# Side-chain substitutions in a helical minibinder against a DUF424 family protein

The target was a DUF424 family protein from Nitrososphaerales archaeon, possibly one domain of a longer chain. Its binding site posed a mixed chemical problem. Neighbouring strands offered a broad greasy surface of isoleucine, methionine and phenylalanine, but arginines, an aspartate and exposed backbone groups lay among and around these residues. A binder therefore had to bury oily side chains without stranding polar groups. All structures and binding effects described here were computed, not measured.

Target sequence: MRCKILSKVHVIVLSKSRFCVKLITSGDIRMANICDADLLNKTISEGNLVIHISPDYFGEEVVDLDEALKIVEETPILNLAGNNIVSKVIEAKYASPRAVREIGCVKFLMVFKFTHTKAQVKKRRRSAKHKEH

Starting binder sequence: EYSESLEELLDELRELADTGKISPRAYDILYKFFTFFYLIFGSDSEDSEEFREIFRELLRIFLNYFQQ

Computed backbone of the complex, before any changes:
Amino acid sequence: MRCKILSKVHVIVLSKSRFCVKLITSGDIRMANICDADLLNKTISEGNLVIHISPDYFGEEVVDLDEALKIVEETPILNLAGNNIVSKVIEAKYASPRAVREIGCVKFLMVFKFTHTKAQVKKRRRSAKHKEH
Amino acid sequence: EYSESLEELLDELRELADTGKISPRAYDILYKFFTFFYLIFGSDSEDSEEFREIFRELLRIFLNYFQQ
Repeated sequence: MRCKILSKVHVIVLSKSRFCVKLITSGDIRMANICDADLLNKTISEGNLVIHISPDYFGEEVVDLDEALKIVEETPILNLAGNNIVSKVIEAKYASPRAVREIGCVKFLMVFKFTHTKAQVKKRRRSAKHKEH
Repeated sequence: EYSESLEELLDELRELADTGKISPRAYDILYKFFTFFYLIFGSDSEDSEEFREIFRELLRIFLNYFQQ
């Protein structure tokens, strides 16, 4: 089935976006699950794959784009669902477009900031860095 | 193949929790993370080797952060 965006392209686009966020912590690790607010409680399917965008996973707390992007910047583990949040994270260079999975016209993305010192502020992992070769 | 790699990852995770190397809370968070990741990215893919490599690397990274 072809994903169809039934949209009349408006000359003026309202840019206010809203997102659901669930922040999860355990010890020194923080995780944020974020979805486009209009996806919460929807069920997405493609073939036999069925995904419910549950408030148990993505939270019911609603934030605007600026707050969502601040959480994305500060959080080392991110689970993202929705075409808007995913596009913004790709634009900000936090992840590669190749890492995006699309299911039922909805984009999903997971971001991990552990492999380099990009998670700067936490200073969680200040291993002695030296050349190995 | 990649389903075997997921089972190995989850088995390692459970053993770490059972032996006290990670807390029960850390176990719960990581279990939900990896199972959700598998649901989204673990479909029948030609990239099953890449998928396994990602899971194993993530487990190694998480262990470095969750060690007590």

The starting binder, a minibinder, met the target with its second and third helices. On helix 2, Ile29, Phe33, Phe36, Phe37, Leu39, Ile40 and Phe41 faced the strands. On helix 3, Leu58, Ile61, Phe62, Tyr65 and Phe66 did the same. Each trial below was built on the current lead, the best-ranked design up to that point, and compared with it.

## Trial 1: leucine in place of Tyr65

Binder Tyr65, near the end of helix 3, lay against target Ile29 and Phe114. The substitution's predicted effect was favorable for binding, and the variant became the current lead. Leu65 kept Ile29 but lost Phe114, while binder Lys32 gained contact with target Tyr57. A smaller, fully nonpolar side chain may have suited Ile29 better, although the contacts alone do not settle the matter.

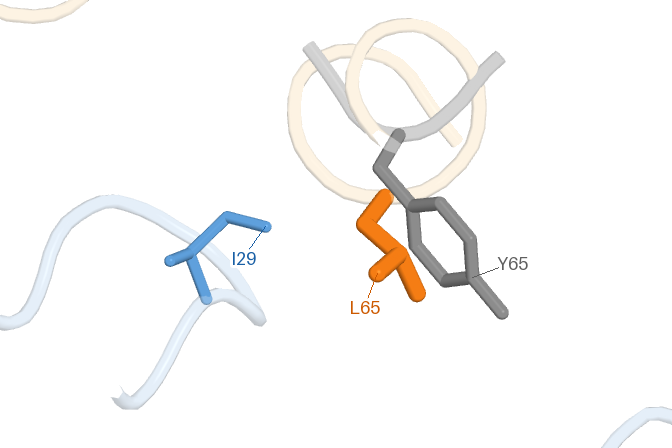
Leucine in place of binder Tyr65 (old side chain gray, new one orange), with target Ile29 in blue. Dashes in these pictures mark polar contacts in a single prediction; the text goes by what most predictions agree on, which may be fewer bonds.

## Trial 2: leucine in place of Phe66

Binder Phe66, next along helix 3, touched target Ser26 and Ile29. The variant's grip on the target was predicted to be far tighter than before, and it became the current lead. Leu66 touched the same residues, so the contacts do not explain the size of the gain. One possibility is that the less bulky side chain fitted this edge with less crowding.

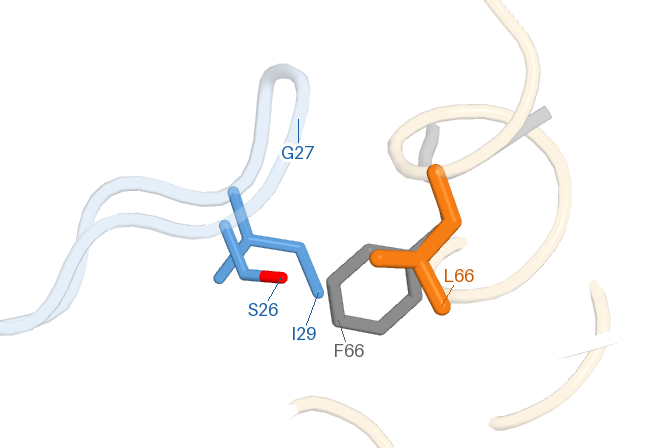
Leucine in place of binder Phe66, near target Ser26, Gly27 and Ile29.

## Trial 3: valine in place of Phe62

Binder Phe62, on helix 3, reached target Ile29, Met31 and Ile77, in the greasy heart of the site. Regarding the target, the valine variant was predicted to be a far worse binder than the current lead, which was kept. The model placed Val62 without confidence, so its contacts cannot be read. Valine is much smaller than phenylalanine and probably left part of this surface unfilled.

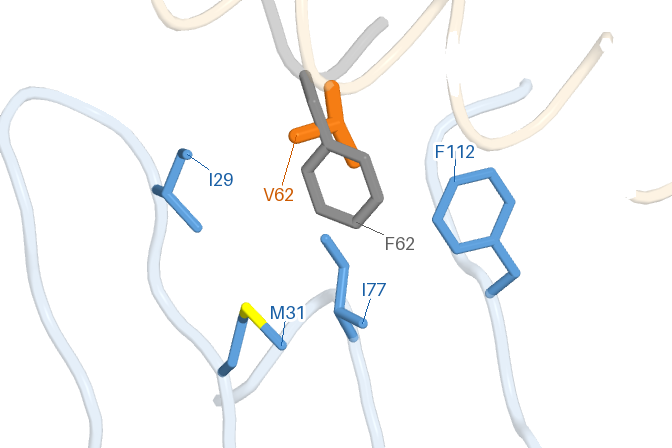
Valine in place of binder Phe62, near target Ile29, Met31, Ile77 and Phe112.

## Trial 4: leucine in place of Phe62

The same phenylalanine, with the same contacts, was next exchanged for leucine. The computed effect was strongly unfavorable for binding, and the current lead stood. The binder shifted, and Leu62 held no lasting contact with the target. The backbone hydrogen bond between binder Leu65 and target Asp28 disappeared, as did the contact of binder Leu66 with Ser26. Like valine, leucine lacks the size and flat ring of phenylalanine, which this spot seems to need.

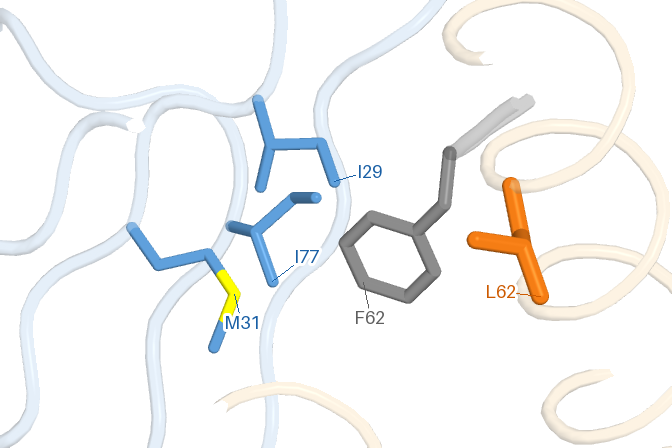
Leucine in place of binder Phe62, near target Ile29, Met31 and Ile77.

## Trial 5: alanine in place of Ile29

Binder Ile29, on helix 2, rested on target Ile24. The alanine variant's grip was predicted to be far looser than before, and it was not carried forward. Ala29 retained only a trace of the contact with Ile24. Elsewhere, binder Phe62 lost Met31 and binder Leu65 lost its backbone hydrogen bond with Asp28. Alanine was probably too small to cover Ile24.

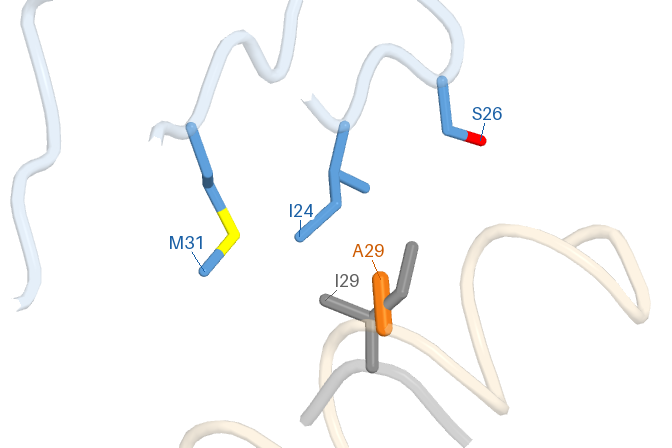
Alanine in place of binder Ile29, near target Ile24, Ser26 and Met31.

## Trial 6: leucine in place of Phe33

Binder Phe33, on the inward face of helix 2, lay against target Met31, Asn79 and Phe112. Regarding the target, the leucine variant was expected to be a far worse binder than the current lead, which stayed in place. Leu33 could not be positioned reliably. The loss of aromatic bulk is a plausible cause, but no contacts are available to confirm it.

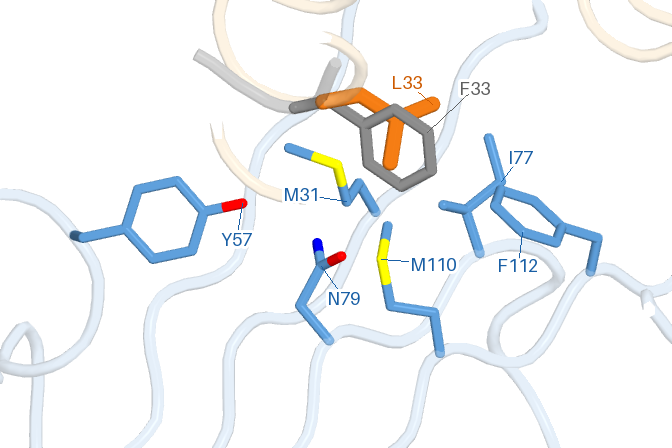
Leucine in place of binder Phe33, near target Met31, Tyr57, Ile77, Asn79, Met110 and Phe112.

## Trial 7: isoleucine in place of Leu65

Binder Leu65, introduced in the first trial, now touched target Asp28, Ile29 and Phe114 and shared a backbone hydrogen bond with Asp28. The modelled effect of isoleucine was unfavorable for binding, and the current lead was retained. Ile65 kept Asp28 and Ile29 but lost Phe114 and the hydrogen bond. Binder Arg25 gained Ser26 while binder Leu66 lost it. Since the two side chains match in size and polarity, the difference in branching was probably what mattered.

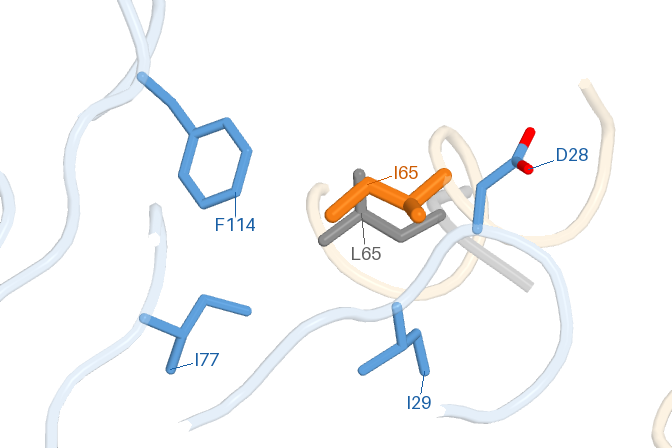
Isoleucine in place of binder Leu65, near target Asp28, Ile29, Ile77 and Phe114.

## Trial 8: histidine in place of Phe33

Binder Phe33, still against target Met31, Asn79 and Phe112, was replaced by histidine. The variant's grip was predicted to be far looser than before, and the current lead did not change. His33 had no dependable placement. Histidine keeps an aromatic ring, but one that is smaller and more polar, and so probably less at home among these greasy neighbours.

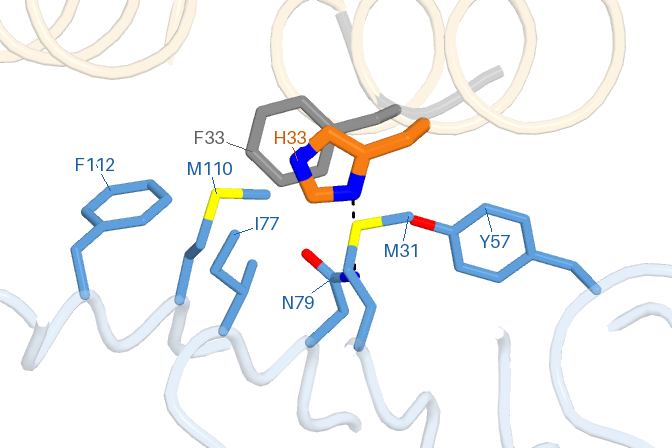
Histidine in place of binder Phe33, near target Met31, Tyr57, Ile77, Asn79, Met110 and Phe112.

## Trial 9: alanine in place of Ile61

Binder Ile61, on helix 3, leaned on target Phe114. Regarding the target, the alanine variant was predicted to be a worse binder than the current lead, which was kept. Ala61 made only marginal contact with Phe114, the binder shifted, and binder Phe62 lost Met31. The smaller side chain likely gave Phe114 too little to rest against.

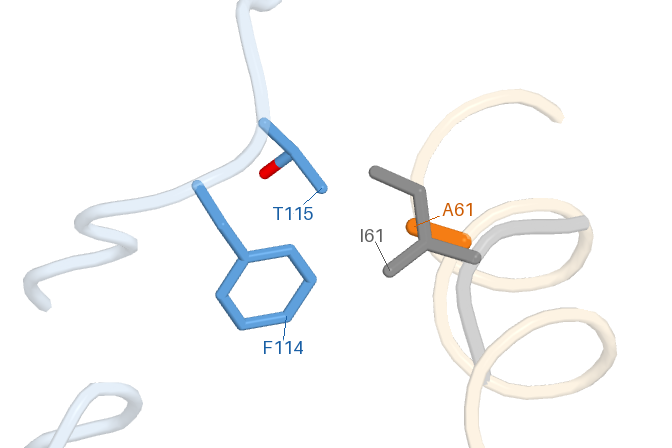
Alanine in place of binder Ile61, near target Phe114 and Thr115.

## Trial 10: glutamine in place of Ile29 and methionine in place of Phe33

These two substitutions on helix 2 came together. Binder Ile29 had covered target Ile24, and binder Phe33 had touched Met31, Asn79 and Phe112. The combined effect was computed to be strongly unfavorable for binding, and the current lead remained. Neither new side chain was placed with confidence. A polar glutamine facing Ile24 may have been costly, but the pair cannot be separated.

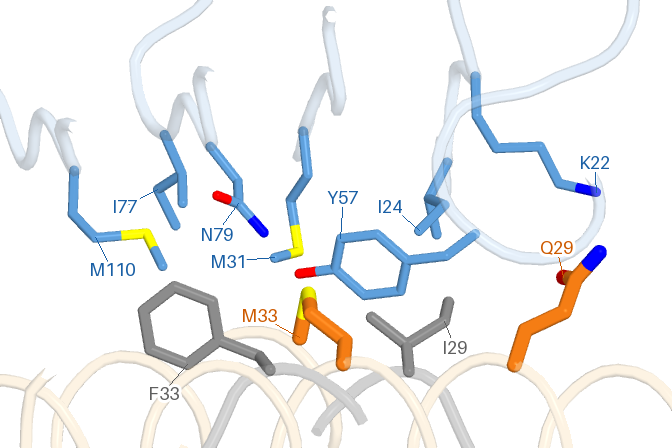
Glutamine in place of binder Ile29 and methionine in place of Phe33, near target Lys22, Ile24, Met31, Tyr57, Ile77, Asn79 and Met110.

## Trial 11: lysine in place of Leu65 and serine in place of Leu66

Binder Leu65 touched target Asp28, Ile29 and Phe114, with a backbone hydrogen bond to Asp28; binder Leu66 touched Ser26 and Ile29. The double variant's grip was predicted to be far looser than before, so the current lead stood. Lys65 kept only Asp28, and Ser66 held nothing steadily. Binder Phe36 gained Asn79, Ile54 gained Phe112 and Leu58 gained Ile77, while Phe33 lost Asn79 and Phe62 lost Ile77. Lysine's charge is opposite to that of Asp28, yet this apparently did not repay the greasy contact lost across the pair.

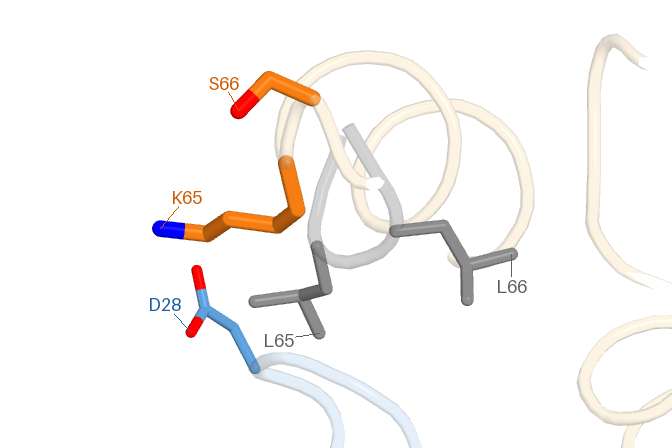
Lysine in place of binder Leu65 and serine in place of Leu66, near target Asp28.

## Trial 12: tyrosine in place of Phe41

Binder Phe41, near the end of helix 2, lay against target Arg101 and Met110. Regarding the target, the tyrosine variant was predicted to be a better binder than the current lead, and it took over that role. Tyr41 kept these contacts, and its side chain added hydrogen bonds to the backbone of Ala99 and Met110. Binder Ile40 lost Ile51 and Ile103. Tyrosine's hydroxyl probably satisfied exposed backbone groups while its ring preserved the packing.

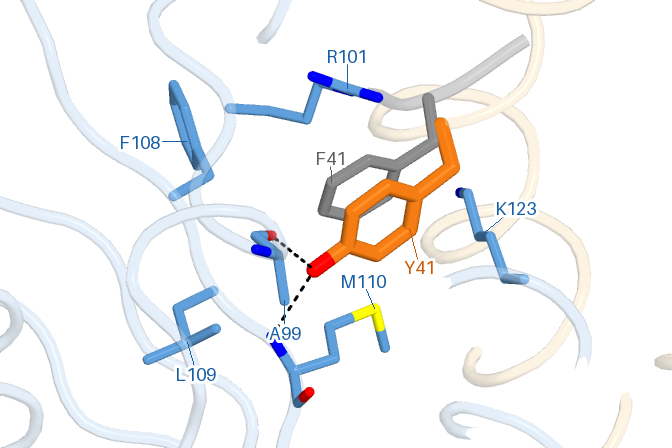
Tyrosine in place of binder Phe41, near target Ala99, Arg101, Phe108, Leu109, Met110 and Lys123.

## Trial 13: aspartate in place of Ile40

Binder Ile40, on helix 2, packed against target Arg101 and Phe108. The predicted effect of aspartate was strongly unfavorable for binding, and the current lead was kept. Asp40 had no trustworthy position. Although Arg101 carries the opposite charge, burying an acid beside greasy residues such as Phe108 was probably too costly.

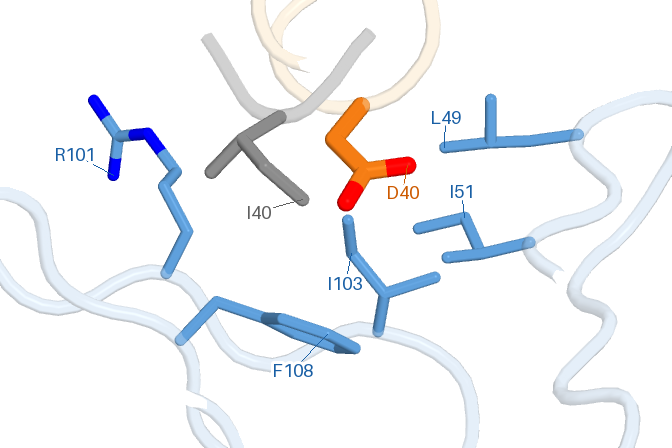
Aspartate in place of binder Ile40, near target Leu49, Ile51, Arg101, Ile103 and Phe108.

## Trial 14: leucine in place of Phe37 and aspartate in place of Leu58

Binder Phe37, on helix 2, touched target Met110, and binder Leu58, on helix 3, touched Phe112. The double variant's grip was expected to be far looser than before, and it was set aside. Both new residues kept their predecessors' contacts, but the binder shifted. Leu30 gained Ile29, Phe33 gained Ile77 and Phe36 gained Ile51. In exchange, Arg25 lost its hydrogen bond to the backbone of Thr25, and the salt bridges of Lys32 with Asp56 and of Asp44 with Arg101 vanished. A charged aspartate suits Phe112 poorly, but the trial does not show which substitution did the harm.

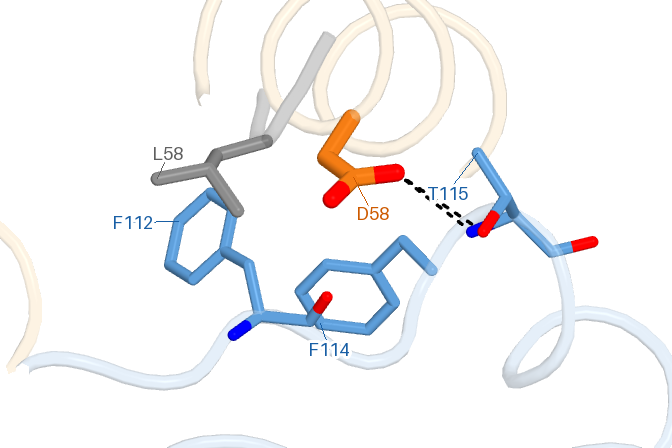
The variant with leucine in place of binder Phe37 and aspartate in place of Leu58, shown at position 58 near target Phe112, Phe114 and Thr115.

## Trial 15: glutamine in place of Arg25

Binder Arg25, at the start of helix 2, hydrogen-bonded through its side chain to the backbone of target Thr25. Regarding the target, the glutamine variant was predicted to be about as good a binder as the current lead, which was left unchanged. Gln25 made no lasting contact. The lost hydrogen bond, at the rim of the site, therefore seemed to contribute little.

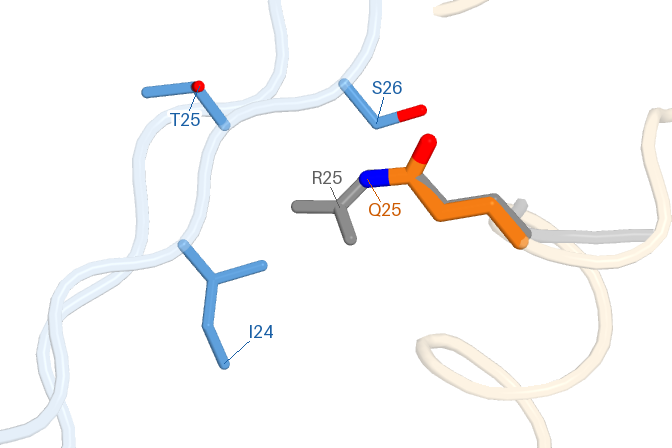
Glutamine in place of binder Arg25, near target Ile24, Thr25 and Ser26.

## Trial 16: isoleucine in place of Phe33 and leucine in place of Ile61

Binder Phe33 touched target Met31, Asn79 and Met110, and binder Ile61 touched Phe114 and Thr115. The joint effect was predicted to be strongly unfavorable for binding, and the current lead stayed. Ile33 met Met31, Ile77 and Phe112, while Leu61 kept only Phe114. Binder Arg25 and Ile29 gained Ser26, and Leu30 gained Ile29. Lys32 lost its salt bridge with Asp56, Phe36 lost Phe108 and Phe62 lost Met31. The missing aromatic ring at position 33 may have contributed, but the substitutions were not tested apart.

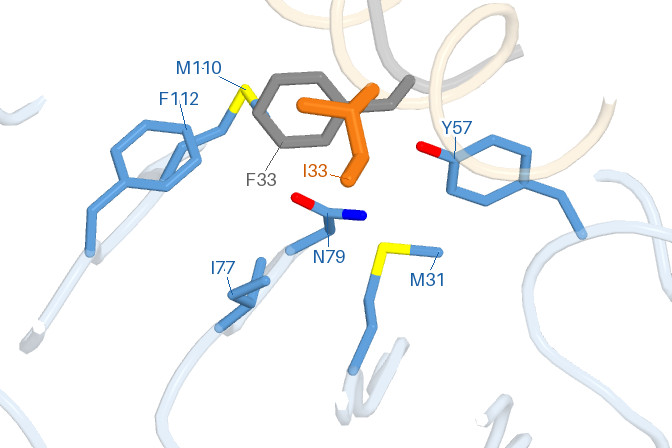
The variant with isoleucine in place of binder Phe33 and leucine in place of Ile61, shown at position 33 near target Met31, Tyr57, Ile77, Asn79, Met110 and Phe112.

## Trial 17: tyrosine in place of Phe33 and glutamate in place of Phe51

Binder Phe33 again lay against target Met31, Asn79 and Met110; binder Phe51, on helix 3, had no steady contact with the target. The double variant's grip was predicted to be tighter than before, and it became the current lead. Tyr33 kept all of its predecessor's contacts, and Glu51, like Phe51, stayed clear of the target. Binder Ile40 gained Met110, while Asp44 lost its salt bridge with Arg101. Tyrosine preserves the aromatic ring, but the contacts do not reveal which substitution brought the gain.

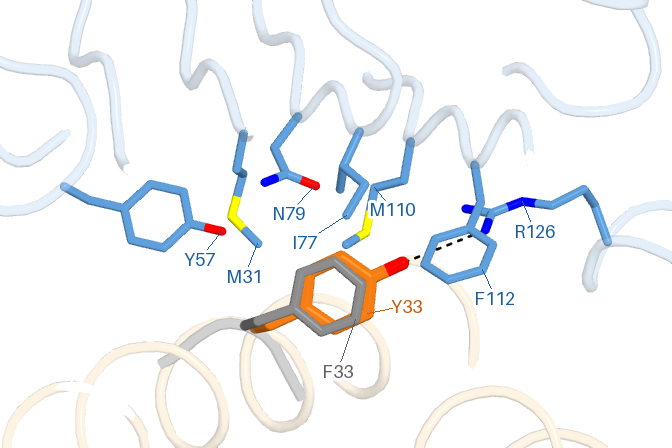
The variant with tyrosine in place of binder Phe33 and glutamate in place of Phe51, shown at position 33 near target Met31, Tyr57, Ile77, Asn79, Met110, Phe112 and Arg126.

## The best-ranked design

The last lead was the best design overall. It combined Tyr33, Tyr41, Glu51, Leu65 and Leu66, and was predicted to bind far better than the starting design.

Final binder sequence: EYSESLEELLDELRELADTGKISPRAYDILYKYFTFFYLIYGSDSEDSEEEREIFRELLRIFLNLLQQ

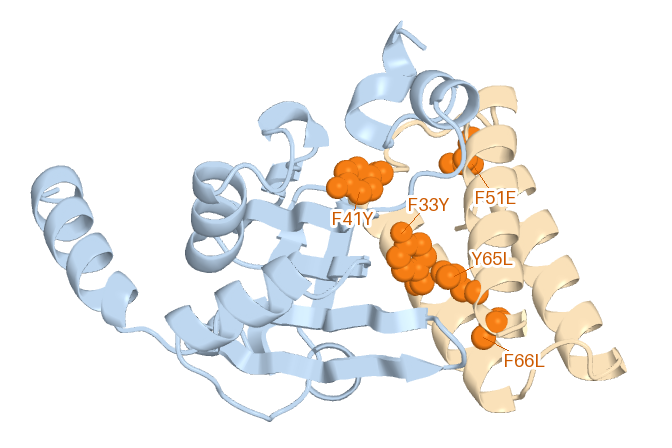
The whole final complex, with the target in pale blue, the binder in pale orange and the side chains that differ from the start as orange spheres.

## What this target wants from a binder

The predictions favored a greasy, well-filled interface with polar groups only where they had partners. At the centre, binder position 62 called for phenylalanine against target Ile29, Met31 and Ile77; valine and leucine both failed badly in the model. Position 33 also appeared to need a large aromatic side chain. Phenylalanine served, and tyrosine was accepted alongside the change at position 51. Leucine and histidine were each far worse alone, and methionine and isoleucine appeared only in poor double variants.

Around this centre, position 29 favored isoleucine over alanine against target Ile24, and position 61 favored isoleucine over alanine against Phe114. Position 40 favored isoleucine and did not tolerate aspartate, even beside Arg101. At the end of helix 3, leucine was preferred to tyrosine and isoleucine at position 65, and to phenylalanine at position 66. Polar replacements there were tried only as a pair, which fared far worse.

Polarity helped most clearly at position 41, where tyrosine kept the packing of phenylalanine and was modelled to hydrogen-bond with the target's backbone. At position 25, by contrast, losing a hydrogen bond made little predicted difference. The predictions thus advise against shrinking the central aromatics or burying charge among greasy residues. Positions 37 and 58 were altered only together, so their separate needs remain open.